# Reading the interface between a minibinder and an NTF2 family protein

The starting design is a 65-residue minibinder that sits against a bacterial nuclear transport factor 2 (NTF2) family protein, mainly through its second and third helices and the loop between them.

Target: MMQSNKEIAVSFLKDVSSGNVFEAYEKYASIEFKHHNLYYKGDLISLRNGMYESQQNFPHKILEVKQIIAEGDTVMTHSHVKLKQDDLGFILAHIFKIKDGKIIELWDFGQVIIENSPNENGPF

Starting design: MRLDGPEYEAEIRRAVAIVVERYPGASPEEAERLVRDPRGFGPSFGFSPSLDMVVEYALQQLRRR

Co-folded model of the target and the binder:
């Protein structure tokens, strides 16, 4: 079965955010996987272990992909995430490189949503 | 950064101090809980919030209670 690169990226994010962290990496991450999160060593195991530790504490996390674009091997996602329903939340972007149906590289970017922003267009 | 190492704990203490300074009605215990929430949450999405994001999140929780 073939999934598009967009489907792979979204499925990975949904799986890790719902607690299926090891499964997500087994299904979607290449053995060549590397990432650019500045708070972890750049290898698969370091980030996966960080994701696994976090899943235990936040059963009501919400992830909503607002925009997704893909060109060639690259996918970018733009998402709204919350720890709980009533949070303002965070703005996240991820960039994926995907080859042969597997994620080979991941970048992440984020902002906390602030109260009383001067931007009348809001965060989304 | 590891979520349970001494550098992590030092960052938590620093964030708590900033929160209590900026919101004097908060107990240090409550501030600590709030500061830890986004640090434990972010990795689930492949994202680790910075110190300033963690402080802002905690202040939001205090202001909205």
């Amino acid at each position: 079965m073939m999934q598009s690169n967009k489907e792979i990226a979204v499925s990975f994010l949904k799986d890790v955010s719902s607690g299926n962290v090891f499964e997500a990496y087994e299904k979607y991450a290449s053995i060549e996987f590397k990432h650019h999160n500045l708070y972890y060593k750049g290898d698969l195991i370091s980030l996966r272990n960080g994701m696994y530790e976090s899943q235990q504490n936040f059963p009501h996390k919400i992830l909503e992909v607002k925009q997704i674009i893909a060109e060639g091997d690259t996918v970018m996602t733009h998402s709204h995430v919350k720890l709980k329903q009533d949070d303002l939340g965070f703005i996240l972007a991820h960039i994926f490189k995907i080859k042969d149906g597997k994620i080979i590289e991941l970048w992440d970017f984020g902002q906390v949503i602030i109260e009383n922003s001067p931007n009348e267009n809001g965060p989304f | 950064m590891r979520l349970d190492g001494p550098e992590y704990e030092a960052e938590i203490r620093r964030a708590v101090a900033i929160v209590v300074e900026r919101y004097p009605g908060a107990s240090p215990e409550e501030a600590e809980r709030l500061v830890r929430d986004p640090r434990g949450f972010g990795p689930s999405f492949g994202f680790s919030p910075s110190l300033d994001m963690v402080v802002e999140y905690a202040l939001q929780q205090l202001r909205r209670r």

From helix 2, binder Phe41 lies among target residues including Phe58, Val81 and Phe90, while binder Phe45 meets target Leu63, Val81 and Leu92. Binder Phe47 and Met53 rest on target strands around Gly110, and the end of helix 3 forms salt bridges with target Glu115. All structures and changes in binding described here are predictions, not measurements. Each variant is built on the template, the best design so far.

## 1. P43V

Set against the starting design, the P43V variant is predicted to bind better. In helix 2, proline touches target Tyr40, Gly50 and Ser54; valine keeps Tyr40 and Gly50, and binder Arg39 now reaches target Tyr39. Removing proline's ring may ease the helix while preserving a small nonpolar side chain. This variant becomes the template.

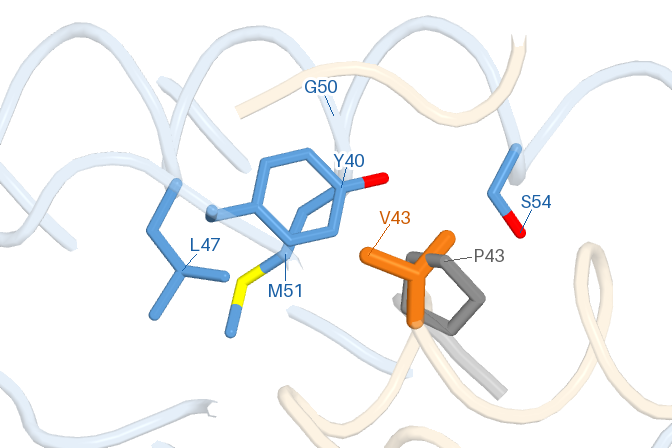
P43V, with the old side chain gray, the new one orange, and target Tyr40, Gly50, Ser54 and their neighbors blue. These views use one predicted model apiece and draw its polar contacts as dashes; some don't hold up in repeat predictions, and the text doesn't count them.

## 2. M1F

If the binder acquires M1F, the complex is expected to be far less stable. The terminal methionine leans on target Tyr40, but with phenylalanine no reliable binding arrangement emerges. A rigid ring may fit poorly where a flexible chain can adapt.

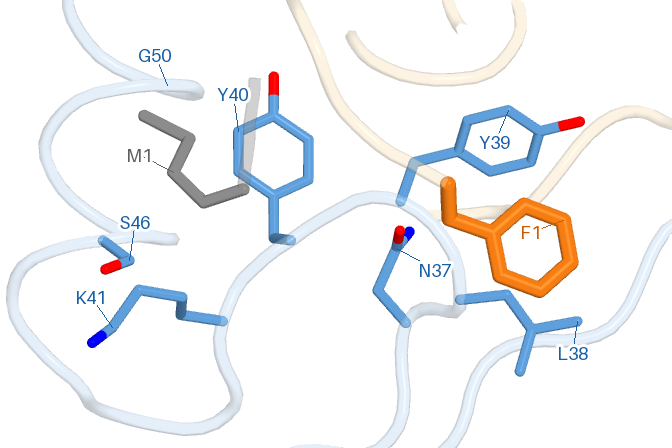
M1F overlaid on the earlier pose, near target Tyr39 and Tyr40.

## 3. F47A

Predicted engagement of the target falls sharply with F47A. This loop phenylalanine covers target Leu92, Phe109 and Gly110, whereas the alanine variant cannot be placed with confidence. A methyl group is probably too small to cover that strand surface.

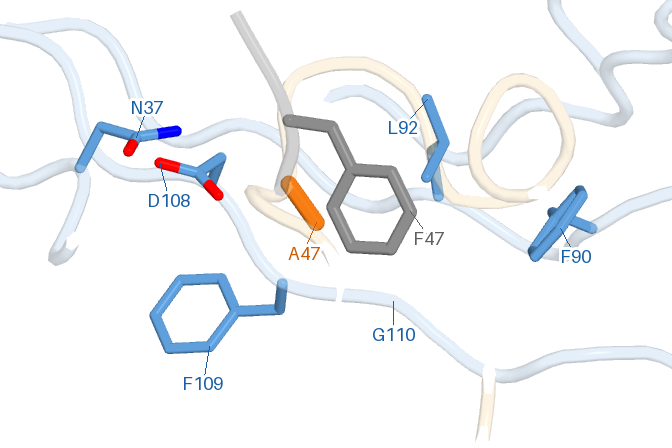
F47A superimposed on the earlier pose, with target Leu92, Phe109 and Gly110.

## 4. F41L

Compared with the template, F41L shows far inferior computed binding. Leucine retains target Leu83 and Phe90 but gives up the ring's contacts with Phe58, Lys61, Val81 and Lys82. Hydrophobicity alone seems insufficient at a site that phenylalanine spans.

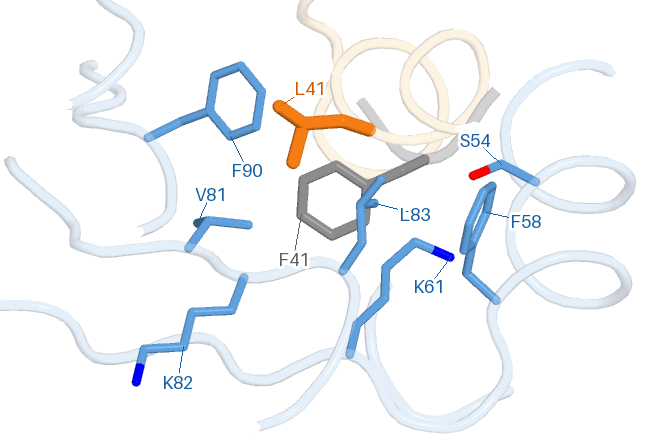
F41L among target Phe58, Val81, Leu83 and Phe90.

## 5. M53Q

With M53Q, the modelled complex is much less stable. Methionine extends from helix 3 onto target Gly110, Gln111 and Val112; glutamine leaves the binder's placement uncertain. The side chains are similar in length, so the cost may come from burying a polar amide.

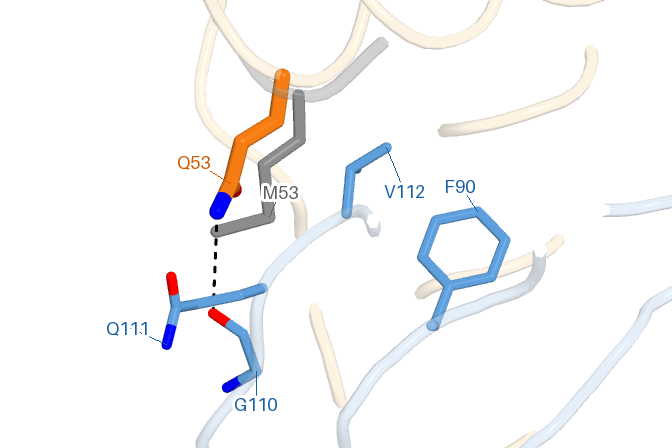
M53Q beside target Gly110, Gln111 and Val112.

## 6. G40W

Engagement by the G40W variant is predicted to weaken greatly. The backbone of this helix 2 glycine hydrogen-bonds to target Ser54, whereas tryptophan rests against target Glu53. Hydrogen bonds from binder Ser44 to target Ser54 and from binder Gly46 to target Asn37 also disappear, suggesting that the added bulk unsettles this whole stretch.

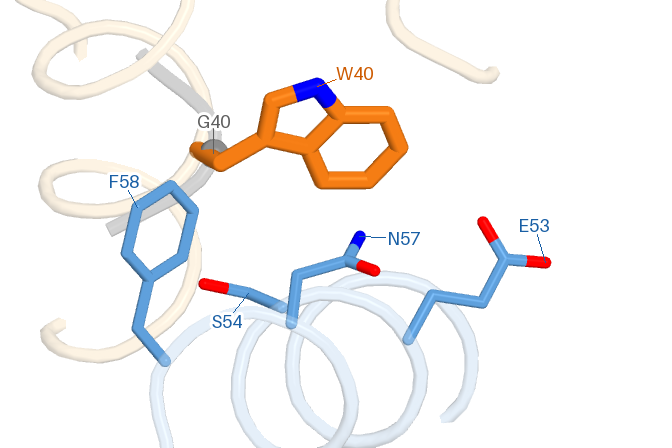
G40W near target Glu53, Ser54 and Phe58.

## 7. E56D

Against the template, the predicted binding of E56D is far poorer. Glutamate in helix 3 touches target Val112 and Ile114, close to the like-charged Glu115, while the aspartate variant has no dependable pose. Since the charge is unchanged, shorter reach or aspartate's lower helix preference may be responsible.

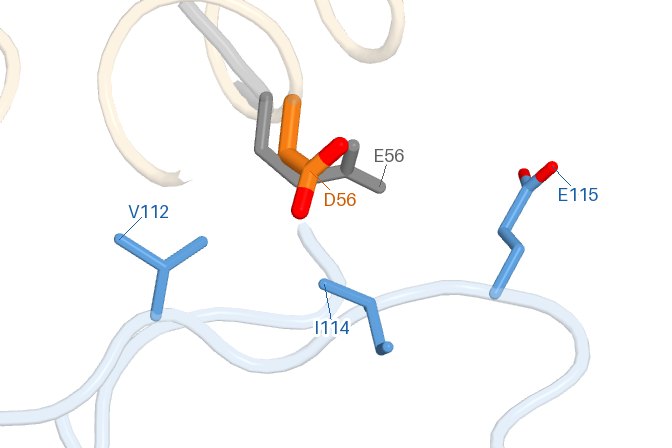
E56D with target Val112, Ile114 and Glu115.

## 8. Q60L

Should the binder take on Q60L, a far less stable complex is expected. Glutamine in helix 3 hydrogen-bonds to the backbone of target Ile113 and lies against Glu115. Leucine's side chain cannot make that bond, which may be why no convincing placement is found.

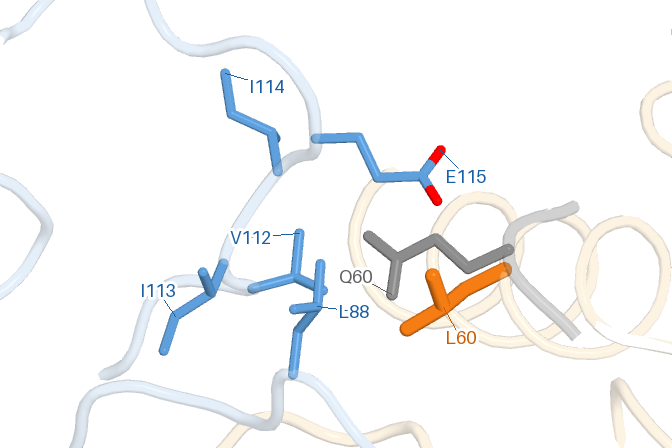
Q60L laid onto the earlier pose, beside target Ile113 and Glu115.

## 9. P38L

Computed engagement strengthens with P38L. This helix 2 position trades proline's contact with target Phe90 for leucine's with target Leu83. Nearby, binder Gly40 and Ser44 lose hydrogen bonds to target Ser54, while binder Val43 and Ser44 settle against it. Nonpolar packing and a less constrained helix may outweigh the lost bonds. P38L joins P43V in the template.

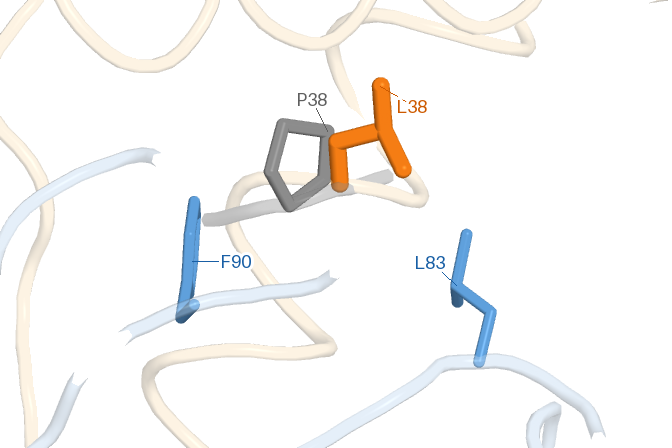
P38L next to target Leu83 and Phe90.

## 10. Y57S

The Y57S variant is about level with the template in predicted binding. Tyrosine in helix 3 contacts target Leu83, Gly89, Phe90 and Val112 and hydrogen-bonds to Asp87; serine keeps only Phe90. The contacts do not explain why so little changes. The template keeps tyrosine.

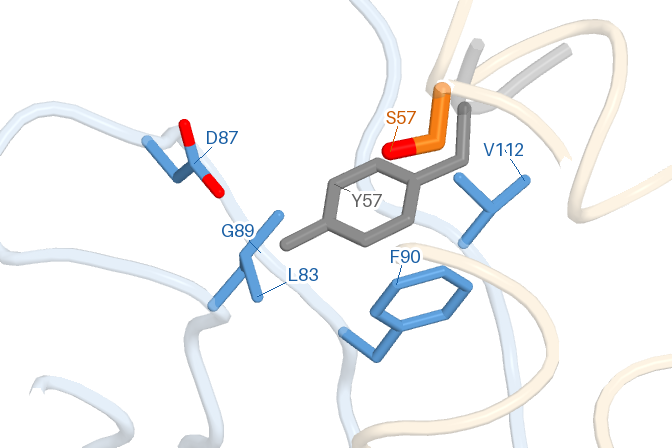
Y57S with target Leu83, Asp87, Phe90 and Val112.

## 11. G5D

Once the binder carries G5D, the complex is predicted to be more stable. Neither residue at this helix 1 position touches the target consistently, and binder Leu3 and Tyr57 lose contact with target Tyr40 and Leu83, respectively. These contacts leave the gain unexplained, although an effect on the binder's own fold is possible. G5D is carried forward.

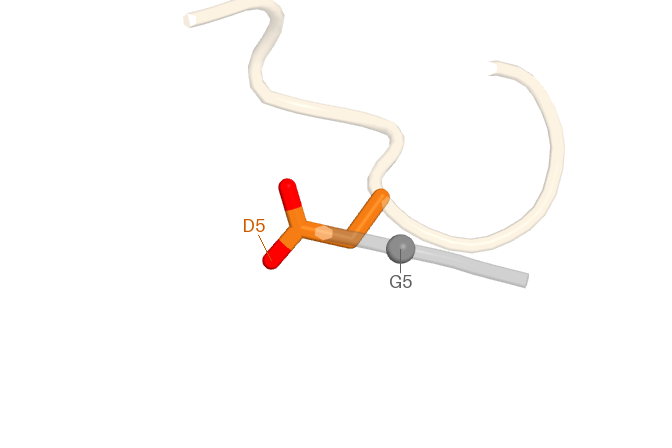
G5D, with no target residue near enough to be drawn.

## 12. F41Y

Modelled engagement drops steeply with F41Y. Tyrosine keeps phenylalanine's packing partners and adds hydrogen bonds to the backbone of target Lys82 and Leu83. However, binder Pro49 loses target Phe90, and binder Tyr57 loses target Val112. Accommodating the hydroxyl and stripping away its water may cost more than the new bonds return.

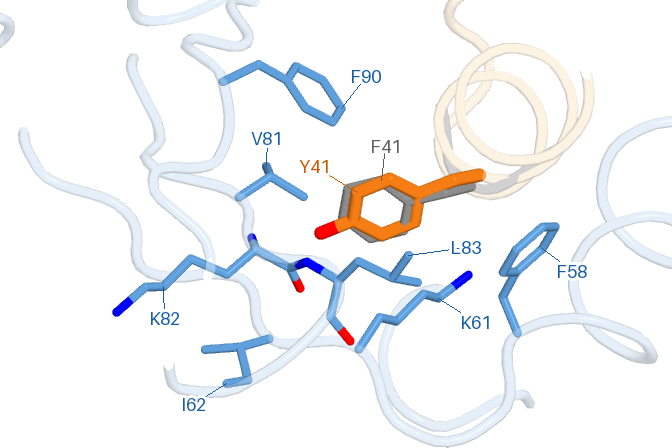
F41Y among target Phe58, Lys82, Leu83 and Phe90.

## 13. E56Q

Set beside the template, E56Q is essentially indistinguishable in computed binding. Glutamine keeps the contact with target Val112 and removes the like charge near target Glu115. Together with E56D, this suggests that length or helix preference matters more here than charge. The template retains glutamate.

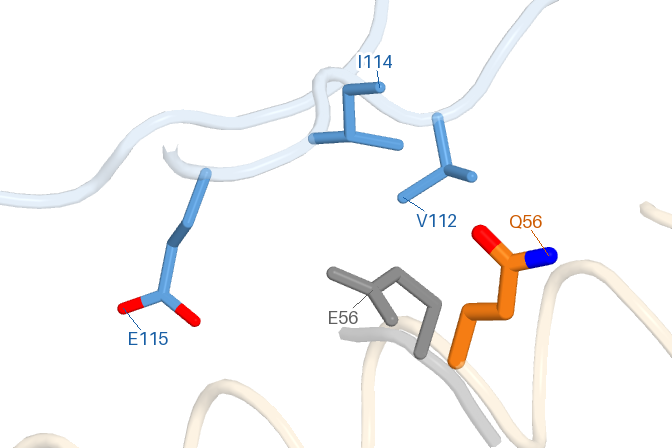
E56Q near target Val112, Ile114 and Glu115.

## 14. F47I

Given F47I, the complex is expected to lose much of its stability. Isoleucine keeps target Leu92 and gains a backbone hydrogen bond to target Asn37, but loses the ring's contacts with Asp108, Phe109 and Gly110. As with alanine, the likely shortfall is the lack of a broad, flat face against the strand.

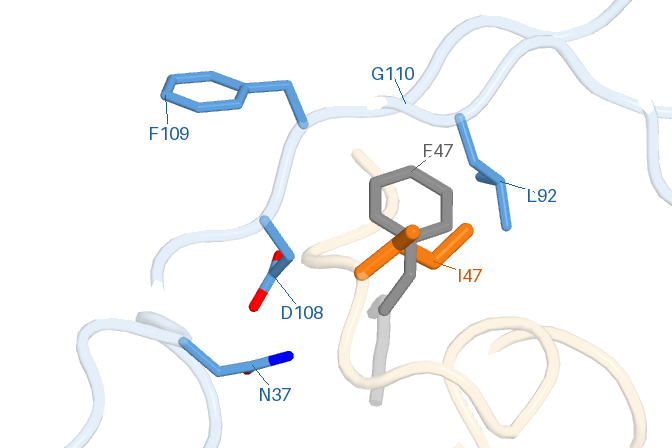
F47I with target Asn37, Leu92, Phe109 and Gly110.

## 15. G46M

Predicted engagement wanes with G46M. The loop glycine's backbone hydrogen bond to target Asn37 gives way to one with His94, and methionine reaches target Phe12, Met51 and Leu106. Meanwhile binder Val43 loses target Ser54, and binder Phe47 loses target Asp108. The extra packing may come at the price of shifting the loop and its neighbors.

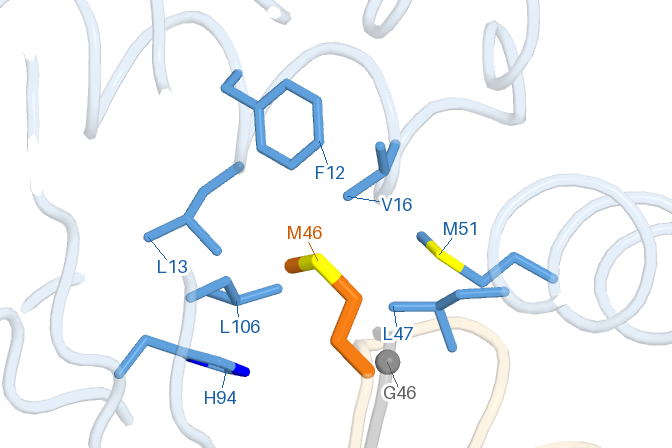
G46M among target Phe12, Met51, His94 and Leu106.

## 16. G40L

Relative to the template, G40L is predicted to bind far worse. Glycine only grazes target Ser54 and Phe58; leucine presses on both and makes a backbone hydrogen bond to Ser54. Binder Ser44 also shifts its hydrogen bonding from target Lys61 to Ser54. As with tryptophan, bulk here seems to disturb how helix 2 sits.

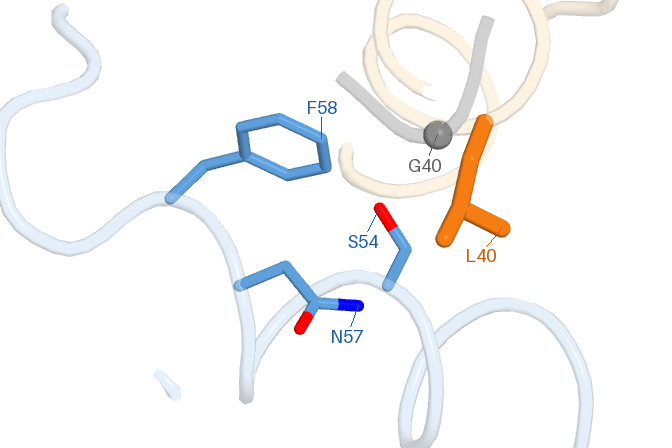
G40L beside target Ser54, Asn57 and Phe58.

## 17. L3M

With L3M, the complex is expected to be about as stable as before. Leucine in this terminal loop has no lasting target contact, and methionine merely brushes target Tyr40, while binder Arg2 loses target Tyr39. A conservative substitution at the edge appears to matter little, and it is not kept.

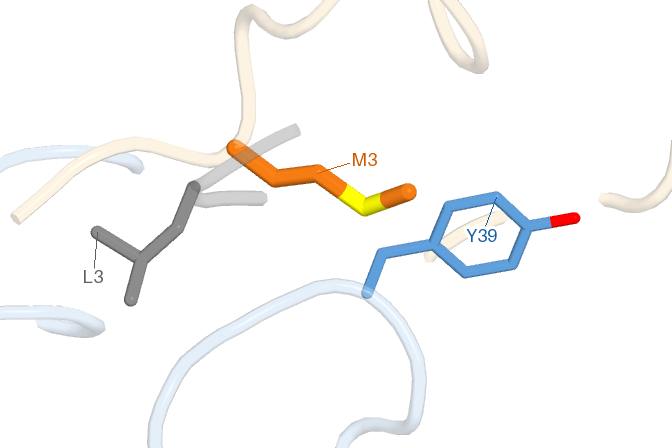
L3M near target Tyr39, with the old binder overlaid on the new pose.

## The final design and what the target wants

The best design combines G5D, P38L and P43V, and its predicted binding is far better than the start's, with a confidently modelled interface.

Final design: MRLDDPEYEAEIRRAVAIVVERYPGASPEEAERLVRDLRGFGVSFGFSPSLDMVVEYALQQLRRR

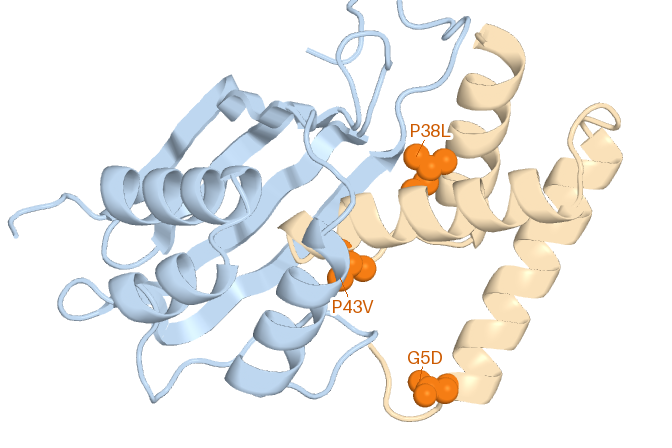
The final complex, with the target pale blue, the binder pale orange and the substituted side chains as orange spheres.

The predictions favor a nonpolar center: phenylalanine at binder position 41, between target Phe58 and Phe90, another at 47 over target Leu92 and Gly110, and methionine at 53. Along helix 3 they favor glutamine at 60, bonded to the target backbone, and glutamate or glutamine at 56. Binder Phe45 and the salt bridges from binder Arg63 and Arg64 persist but are untested, and contacts alone do not prove importance, as Y57S shows.

The predicted gains lie around that center, with leucine at binder position 38 and valine at 43 in place of prolines, and away from it, with aspartate at 5. On the binder, the predictions argue against smaller aliphatic residues at 41 or 47, added polarity at 41 or 53, aspartate at 56, leucine at 60 and phenylalanine at 1. They also favor keeping glycine at 40 and 46, even where a larger side chain would add contacts.